# Reshaping a nanobody for an Enterococcus protein

The target is a 4'-phosphopantetheinyl transferase domain-containing protein from Enterococcus.

Target sequence: MMDEAIIILKEQVGITTQETDWGFESVTAEREELDPTIIKVTNTDLPKLVLTHLYLYVEQESGKDFVVYFITDTTSSCEYTRGILVEGKLHWYSYGESHD

Starting nanobody, numbered sequentially along the chain: QVQLQESGGGLVQAGGSLRLSCAASGNISSIRIMGWYRQAPGKERELVASIRSYGSTDYADSVKGRFTISRDNAKNTVYLQMNSLKPEDTAVYYCAASNRIGALFKNPSEDFYNYWGQGTQVTVSS

In silico complex, binder last:
């Protein structure tokens, strides 16, 4: 997922980064704890429990925060959505593909 | 490690105002969120307000419109401006901070905060 966060930020925002530029956090969450105004899942409702994978990049010149996130099931086998927050606001998102 | 120092508490008459300050020192570049909690006698500690490094703020319903959280990045200090104070606001107010990202959550739980100040007493007389 780190390599994907680097690629997504470059493709969608035009910023090139290295692994050492990023902070990472993975947190199990109940779906009710998540902000529905940020979470965009167009094809399926989220399960009761999910893993949130958060990658933080802070641009040194501007101090701008970029978060690339992935939301998966608790085994990380099924991705529901991914996106980019710029200064805490949803900039871009896509939904993942469920595996049967 | 991070140390938090609160100031600005005291005794004030109902309808009055106070401004709490929380200065952070130590490894402050790792802090992602700061906030204020309060605990009244016999009650659970509750969130009052929080502010993320990217400026997003959150407030308890009981203080919305009366309290304002703000941050001075140059001083690594967070403020809580408390206006229109009520006796129900009487509590020990704690500054808290976290190095966790906490994005996507409506309200980060108390467990998100791994640094805490010693608390400052706010007493609002009727």
């Amino acid at each position: 997922m780190m390599d994907e966060a680097i690629i997504i930020l470059k493709e969608q925002v035009g910023i090139t980064t290295q692994e050492t530029d990023w902070g990472f956090e993975s947190v199990t969450a109940e779906r009710e704890e998540l902000d529905p105004t940020i979470i965009k899942v167009t094809n399926t409702d989220l399960p009761k429990l999910v893993l949130t994978h958060l990658y933080l990049y802070v641009e040194q010149e501007s101090g701008k925060d970029f978060v690339v996130y992935f939301i998966t099931d608790t085994t990380s086998s099924c991705e529901y959505t991914r996106g980019i927050l710029v200064e805490g606001k949803l900039h871009w998102y896509s939904y993942g593909e469920s595996h049967d | 490690q991070v140390q938090l120092q609160e100031s600005g508490g005291g005794l004030v008459q109902a309808g009055g105002s106070l401004r709490l300050s929380c200065a952070a020192s130590g490894n402050i570049s790792s802090i992602r969120i700061m906030g204020w909690y309060r605990q009244a006698p016999g009650k659970e500690r509750e969130l009052v307000a929080s502010i993320r490094s990217y400026g997003s703020t959150d407030y308890a319903d009981s203080v919305k419109g009366r309290f304002t959280i703000s941050r001075d990045n140059a001083k690594n200090t967070v403020y809580l401006q408390m206006n229109s104070l009520k006796p129900e606001d009487t509590a020990v107010y704690y500054c808290a901070a976290s190095n966790r990202i906490g994005a996507l959550f409506k309200n980060p739980s108390e467990d998100f905060y791994n640094y805490w100040g010693q608390g400052t007493q706010v007493t609002v007389s009727s």

Every structure and outcome here is predicted, and none comes from a measurement.

## The binder's CDR3 loop and position 54

What does Y54V+I101L+G102D+L104Y do to the starting design? Computed binding falls sharply. The variant has no reliable pose, so its contacts are unknown. Binder G102 originally makes a backbone hydrogen bond to target E25, and an aspartate there might repel that acid, though any of the changes could be responsible.

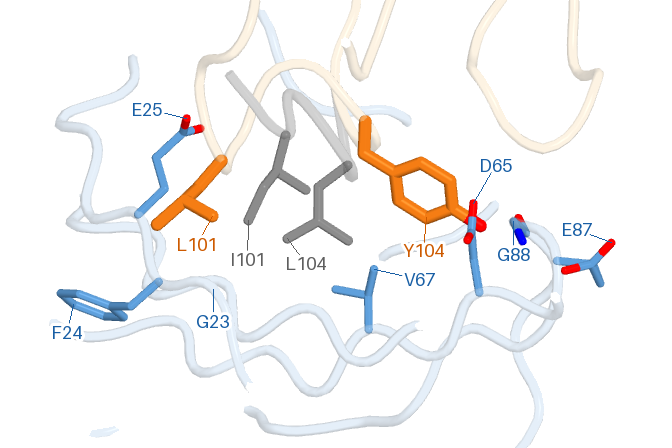
I101L and L104Y overlaid on the earlier pose near target E25, D65 and V67, with old side chains gray, new ones orange and target residues blue. Here and below, any dashes link polar atoms that lie close in one sampled model; some don't hold up in repeat predictions, and the text doesn't count them.

How does F105I fare alone? Predicted binding is essentially unchanged, and the starting design remains the incumbent. Phenylalanine rests on target A29, E33 and L34, while isoleucine meets I38, L54 and Y69 and bonds to D35's backbone. Losses elsewhere, including binder S53's hydrogen bond to target D65, may offset the gains.

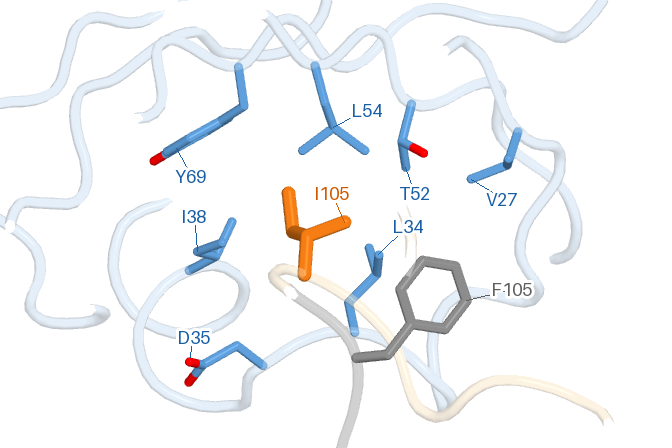
F105I among target L34, D35, I38, L54 and Y69.

What about Y54K+R100Y+I101N+F105V? This variant underperforms in silico and cannot be placed with confidence. It removes binder R100's salt bridge to target E25 and puts a polar amide where I101 touches target L54 and L56. Losing that hydrophobic contact is one plausible cost.

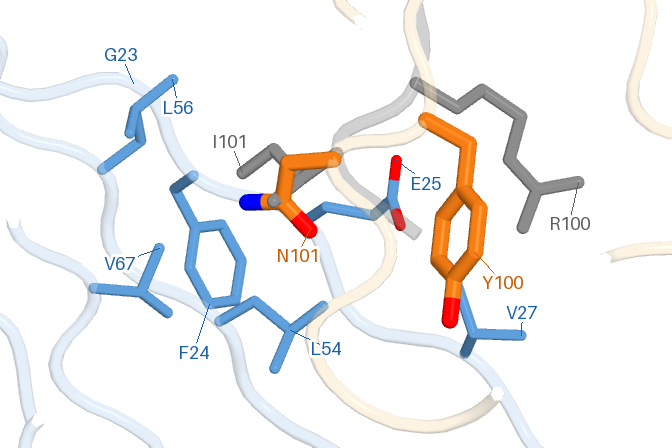
I101N and R100Y overlaid on the earlier pose, beside target E25, L54 and L56.

Where does Y54E+I101L+L104V+F105D lead? It is expected to be a much weaker binder, and its pose is uncertain. Binder Y54, in CDR2, lies against target D65 and E87, and F105 against target E33, so both new acids could face like charges.

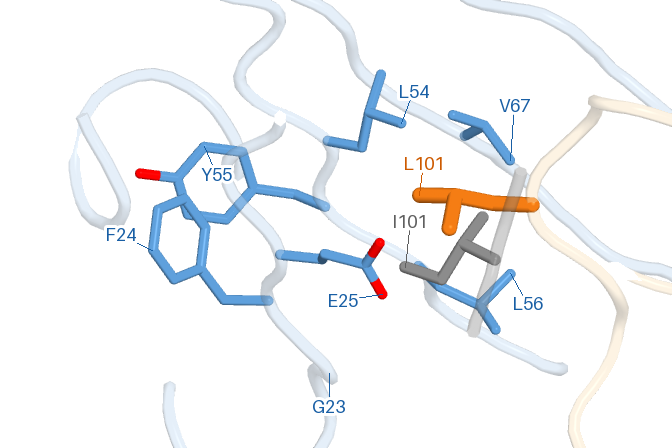
I101L with target F24, E25, L54 and L56.

What happens with A103I+L104V+F105T+K106P? Predicted binding is greatly reduced, with no dependable pose to inspect. Three consecutive beta-branched residues and a proline restrict the backbone, which may stop CDR3 from fitting against target L54, Y69 and I71 as it does through L104.

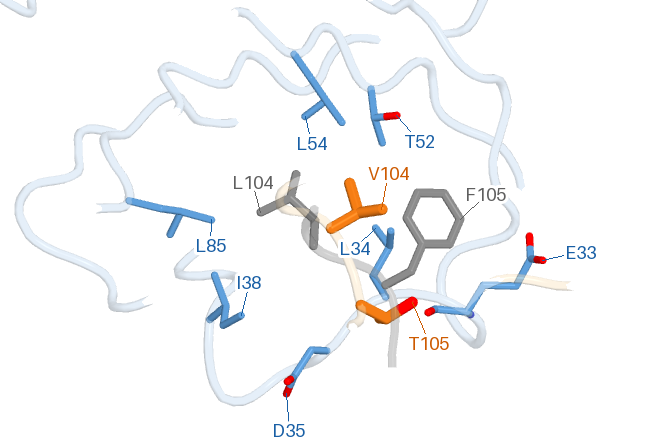
L104V and F105T overlaid on the earlier pose, near target L34, D35 and L54.

And Y54N+I101H+A103V+F105Y? The set is predicted to destabilize the complex severely, leaving its geometry unresolved. Binder positions 101 and 105 both gain polar groups where they had touched target leucines, and burying such groups without partners may be costly.

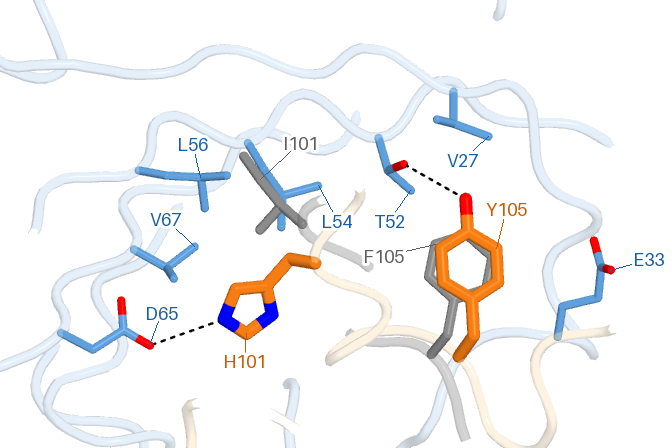
F105Y and I101H with target E33, T52, L54 and L56.

What does K106L do alone? Computed binding rises greatly, and this variant becomes the incumbent. Lysine leans on target P36, whereas leucine covers V27, A29 and E33, a partly hydrophobic patch that probably suits it better. Binder N107 gains a backbone bond to target E33, and binder F112 reaches target V27.

The neighbors sit differently too. Binder F105 now occupies a largely hydrophobic pocket between a target helix and strands, including L34, I38, L54 and Y69, while binder L104 lies on target L56, D65 and V67.

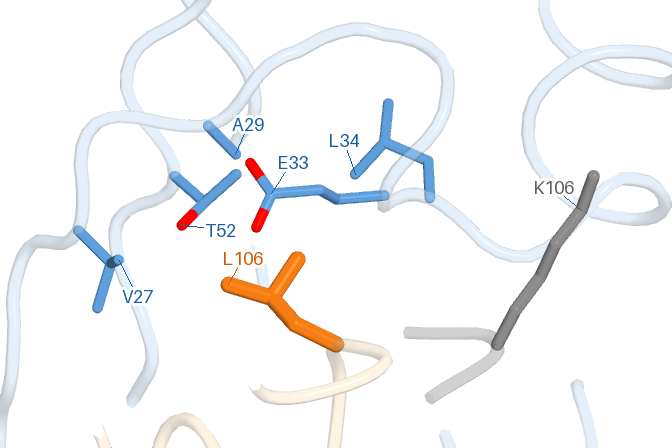
K106L near target V27, A29 and E33, with the old binder overlaid on the new pose.

## Around target E25 and D65

With L106 in place, what comes of R32P+S53R+I101M+G102M? Predicted binding drops steeply, and no trustworthy pose emerges. In the incumbent, I101 lies along target G23, F24 and E25, and both it and G102 make backbone hydrogen bonds to E25. Two long methionines may crowd this close approach, although the CDR1 and CDR2 changes could also contribute.

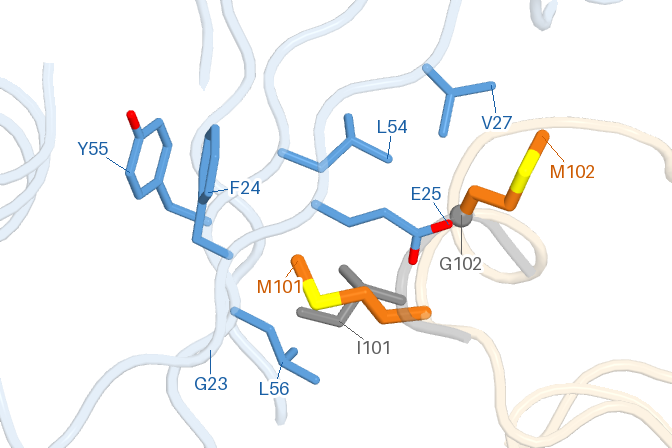
I101M and G102M beside target G23, F24, E25 and L56.

How does R100H+I101N+G102L+F112V compare? It badly underperforms the incumbent in silico. With its placement uncertain, the explanation is an inference: position 101 again turns polar and 102 again grows bulky, potentially disturbing the same bonds to target E25.

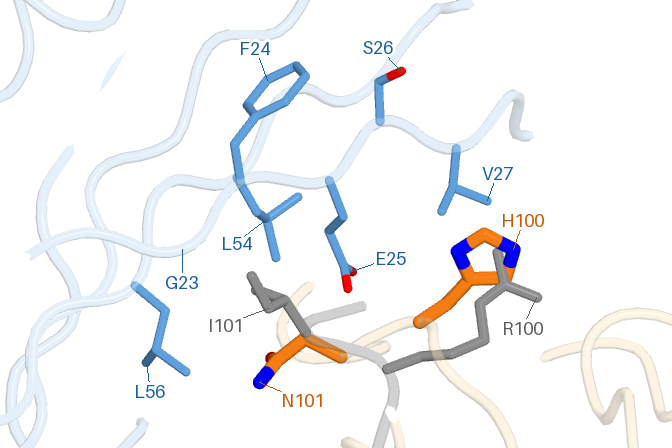
I101N and R100H near target E25, V27 and L56.

What follows from R32L+S53K+F105L+N107F? Computed binding stays about level, so the changes are not kept. Binder K53 forms a salt bridge with target D65 in place of serine's hydrogen bond, and binder F107 preserves the backbone bond to target E33. Leucine at 105 retains most of the pocket contacts, suggesting that an aromatic ring is optional there.

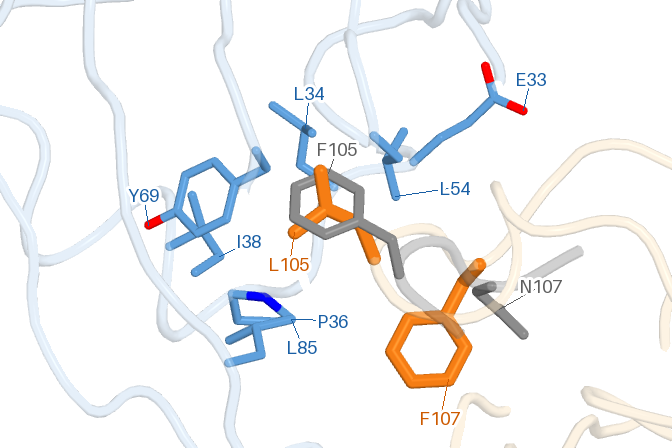
F105L and N107F with target E33, L34, I38 and Y69.

What is the effect of L104Y alone? The result is expected to be a far weaker binder. Tyrosine adds a hydrogen bond to target D65 but gives up leucine's contact with L56. Binder S53 loses its own bond to D65, and binder F112 leaves target V27. The larger ring seems to cost more in fit than its hydroxyl returns.

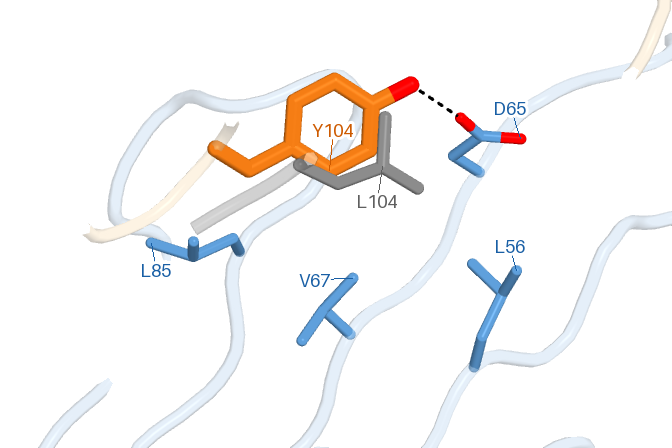
L104Y among target L56, D65, V67 and L85.

## The flanks at target E33 and E87

Does F112R shift the balance? Predicted binding is about the same, and the incumbent stays. Arginine exchanges contact with target V27 for a salt bridge to E33 and a hydrogen bond to T28's backbone, apparently an even trade.

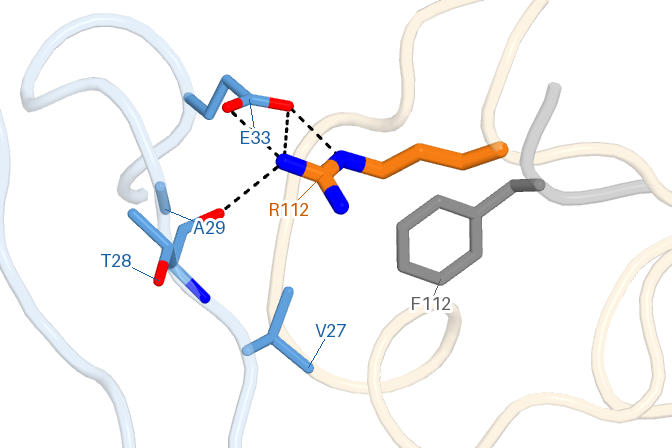
F112R beside target V27, T28 and E33.

What about that change within Y54S+G102A+N107Y+F112R? Predicted binding is improved, and all four carry forward. Binder S54 nestles against target G63 and hydrogen-bonds to E87, while binder R52 gains a salt bridge to target D65, perhaps because the smaller serine lets CDR2 settle differently. Binder A102 keeps the bond to target E25, and binder Y107 and R112 both engage target E33. F112R was neutral alone, but the gain cannot be assigned to any single change.

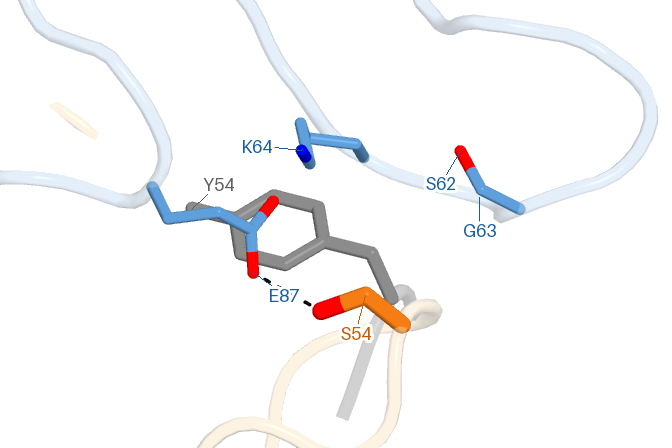
Y54S near target G63 and E87, with the old binder overlaid on the new pose.

## The rim of the interface and the central pocket

How does M34T+S53Q+R100M+P108L fare? It outperforms the incumbent in silico and takes its place. The contacts do not readily explain why. Binder T34 and L108 make no lasting contact, Q53 only grazes the target, and M100 surrenders the salt bridge to target E25. Elsewhere, binder A102 gains contact with target V27, and binder R112 bonds to the backbone of target T28.

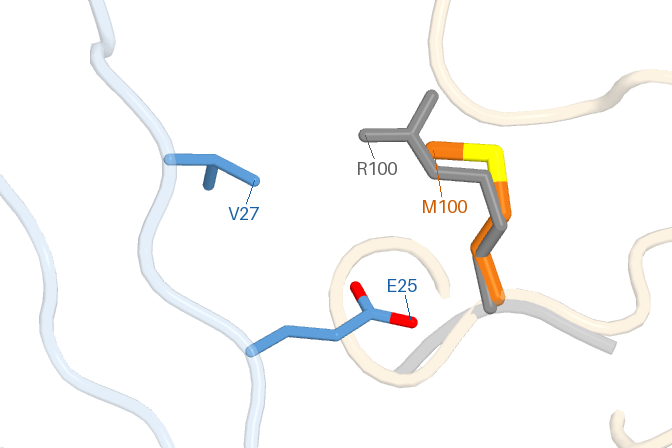
R100M beside target E25 and V27.

What does S54H+M100Y+S109N+R112Y bring? Computed binding goes down. Binder H54 trades serine's bond to target E87 for one to S62's backbone, while positions 100 and 109 behave much as before. Binder Y112 touches target V27 but loses arginine's links to T28 and E33. Those links may matter more in this background, though binder I101 also loses contact with target L54.

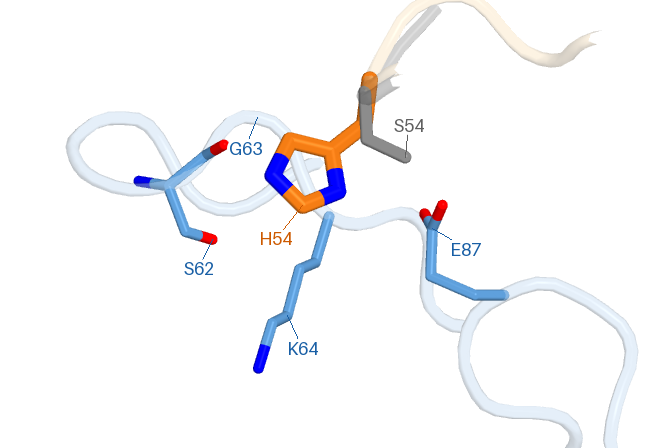
S54H with target S62, G63, K64 and E87.

And S56R+F105Y+L106H+R112F? This combination is predicted to destabilize the complex greatly. Binder Y105 loses target V67 and Y69, possibly because its hydroxyl suits the pocket poorly. Binder H106 leaves target A29, and F112 finds no steady partner. Like charges also meet: binder R56 approaches target K89, and binder D111 approaches target E33.

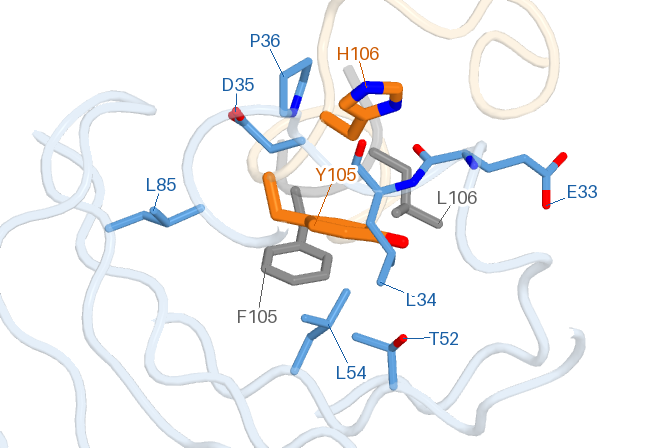
F105Y and L106H among target E33, L34, T52 and L54.

What results from R52H+S54D+S56N+Y107K? Predicted binding is much reduced. Binder H52 loses arginine's salt bridge to target D65, and binder D54 places a negative charge near target D65 and E87. That mismatch probably outweighs the new hydrogen bonds from binder N56 and K107 to the target backbone.

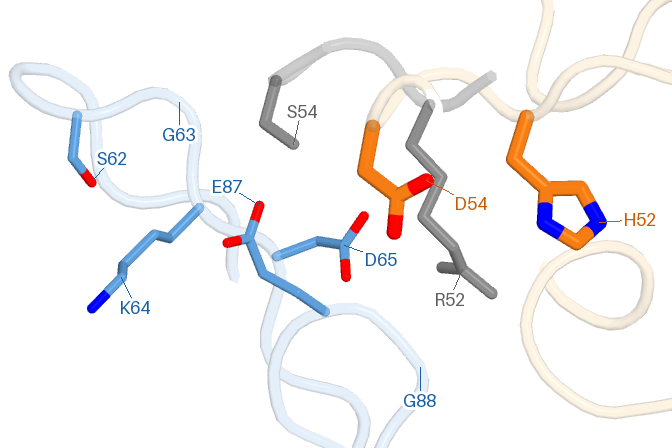
S54D and R52H near target G63, D65 and E87.

## The whole interface

The best design overall is M34T+S53Q+Y54S+R100M+G102A+K106L+N107Y+P108L+F112R. It has a confidently modelled interface and is expected to be a far stronger binder than the starting nanobody.

Final sequence: QVQLQESGGGLVQAGGSLRLSCAASGNISSIRITGWYRQAPGKERELVASIRQSGSTDYADSVKGRFTISRDNAKNTVYLQMNSLKPEDTAVYYCAASNMIAALFLYLSEDRYNYWGQGTQVTVSS

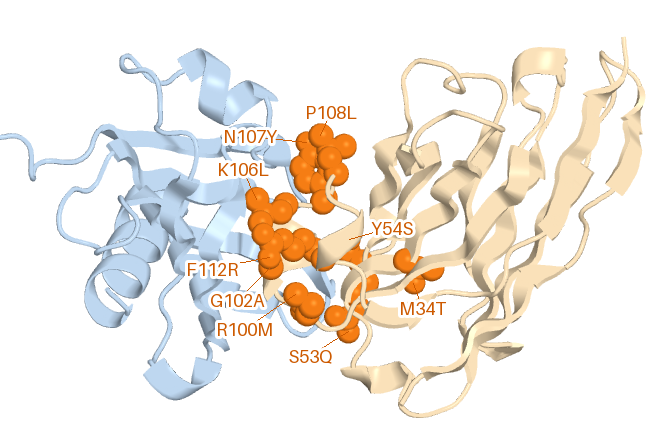
The final complex, with the target pale blue, the binder pale orange and side chains that differ from the start as orange spheres.

The predictions favor a hydrophobic CDR3 center. Binder I101 lies across the target strands carrying E25 and L56, L104 covers target L56, and F105 fills the pocket around target L34, I38, L54 and Y69, where leucine also appears acceptable. Leucine at binder position 106, against target A29 and E33, has the clearest support, since its large gain comes from a single change. A small residue at 102, glycine or alanine, preserves the backbone bond to target E25.

Around that center, the predictions favor polar partners for the target's acids: binder R52 for D65, a small hydrogen-bonding residue such as S54 for E87, and binder S109 and R112 for E33. The salt bridge from binder position 100 appears dispensable.

Tyrosine at binder position 104 is the clearest thing to avoid. Evidence from combined changes also argues, less firmly, against acids at 54, bulky or acidic residues at 102, and polar side chains at 101, 105 or 106.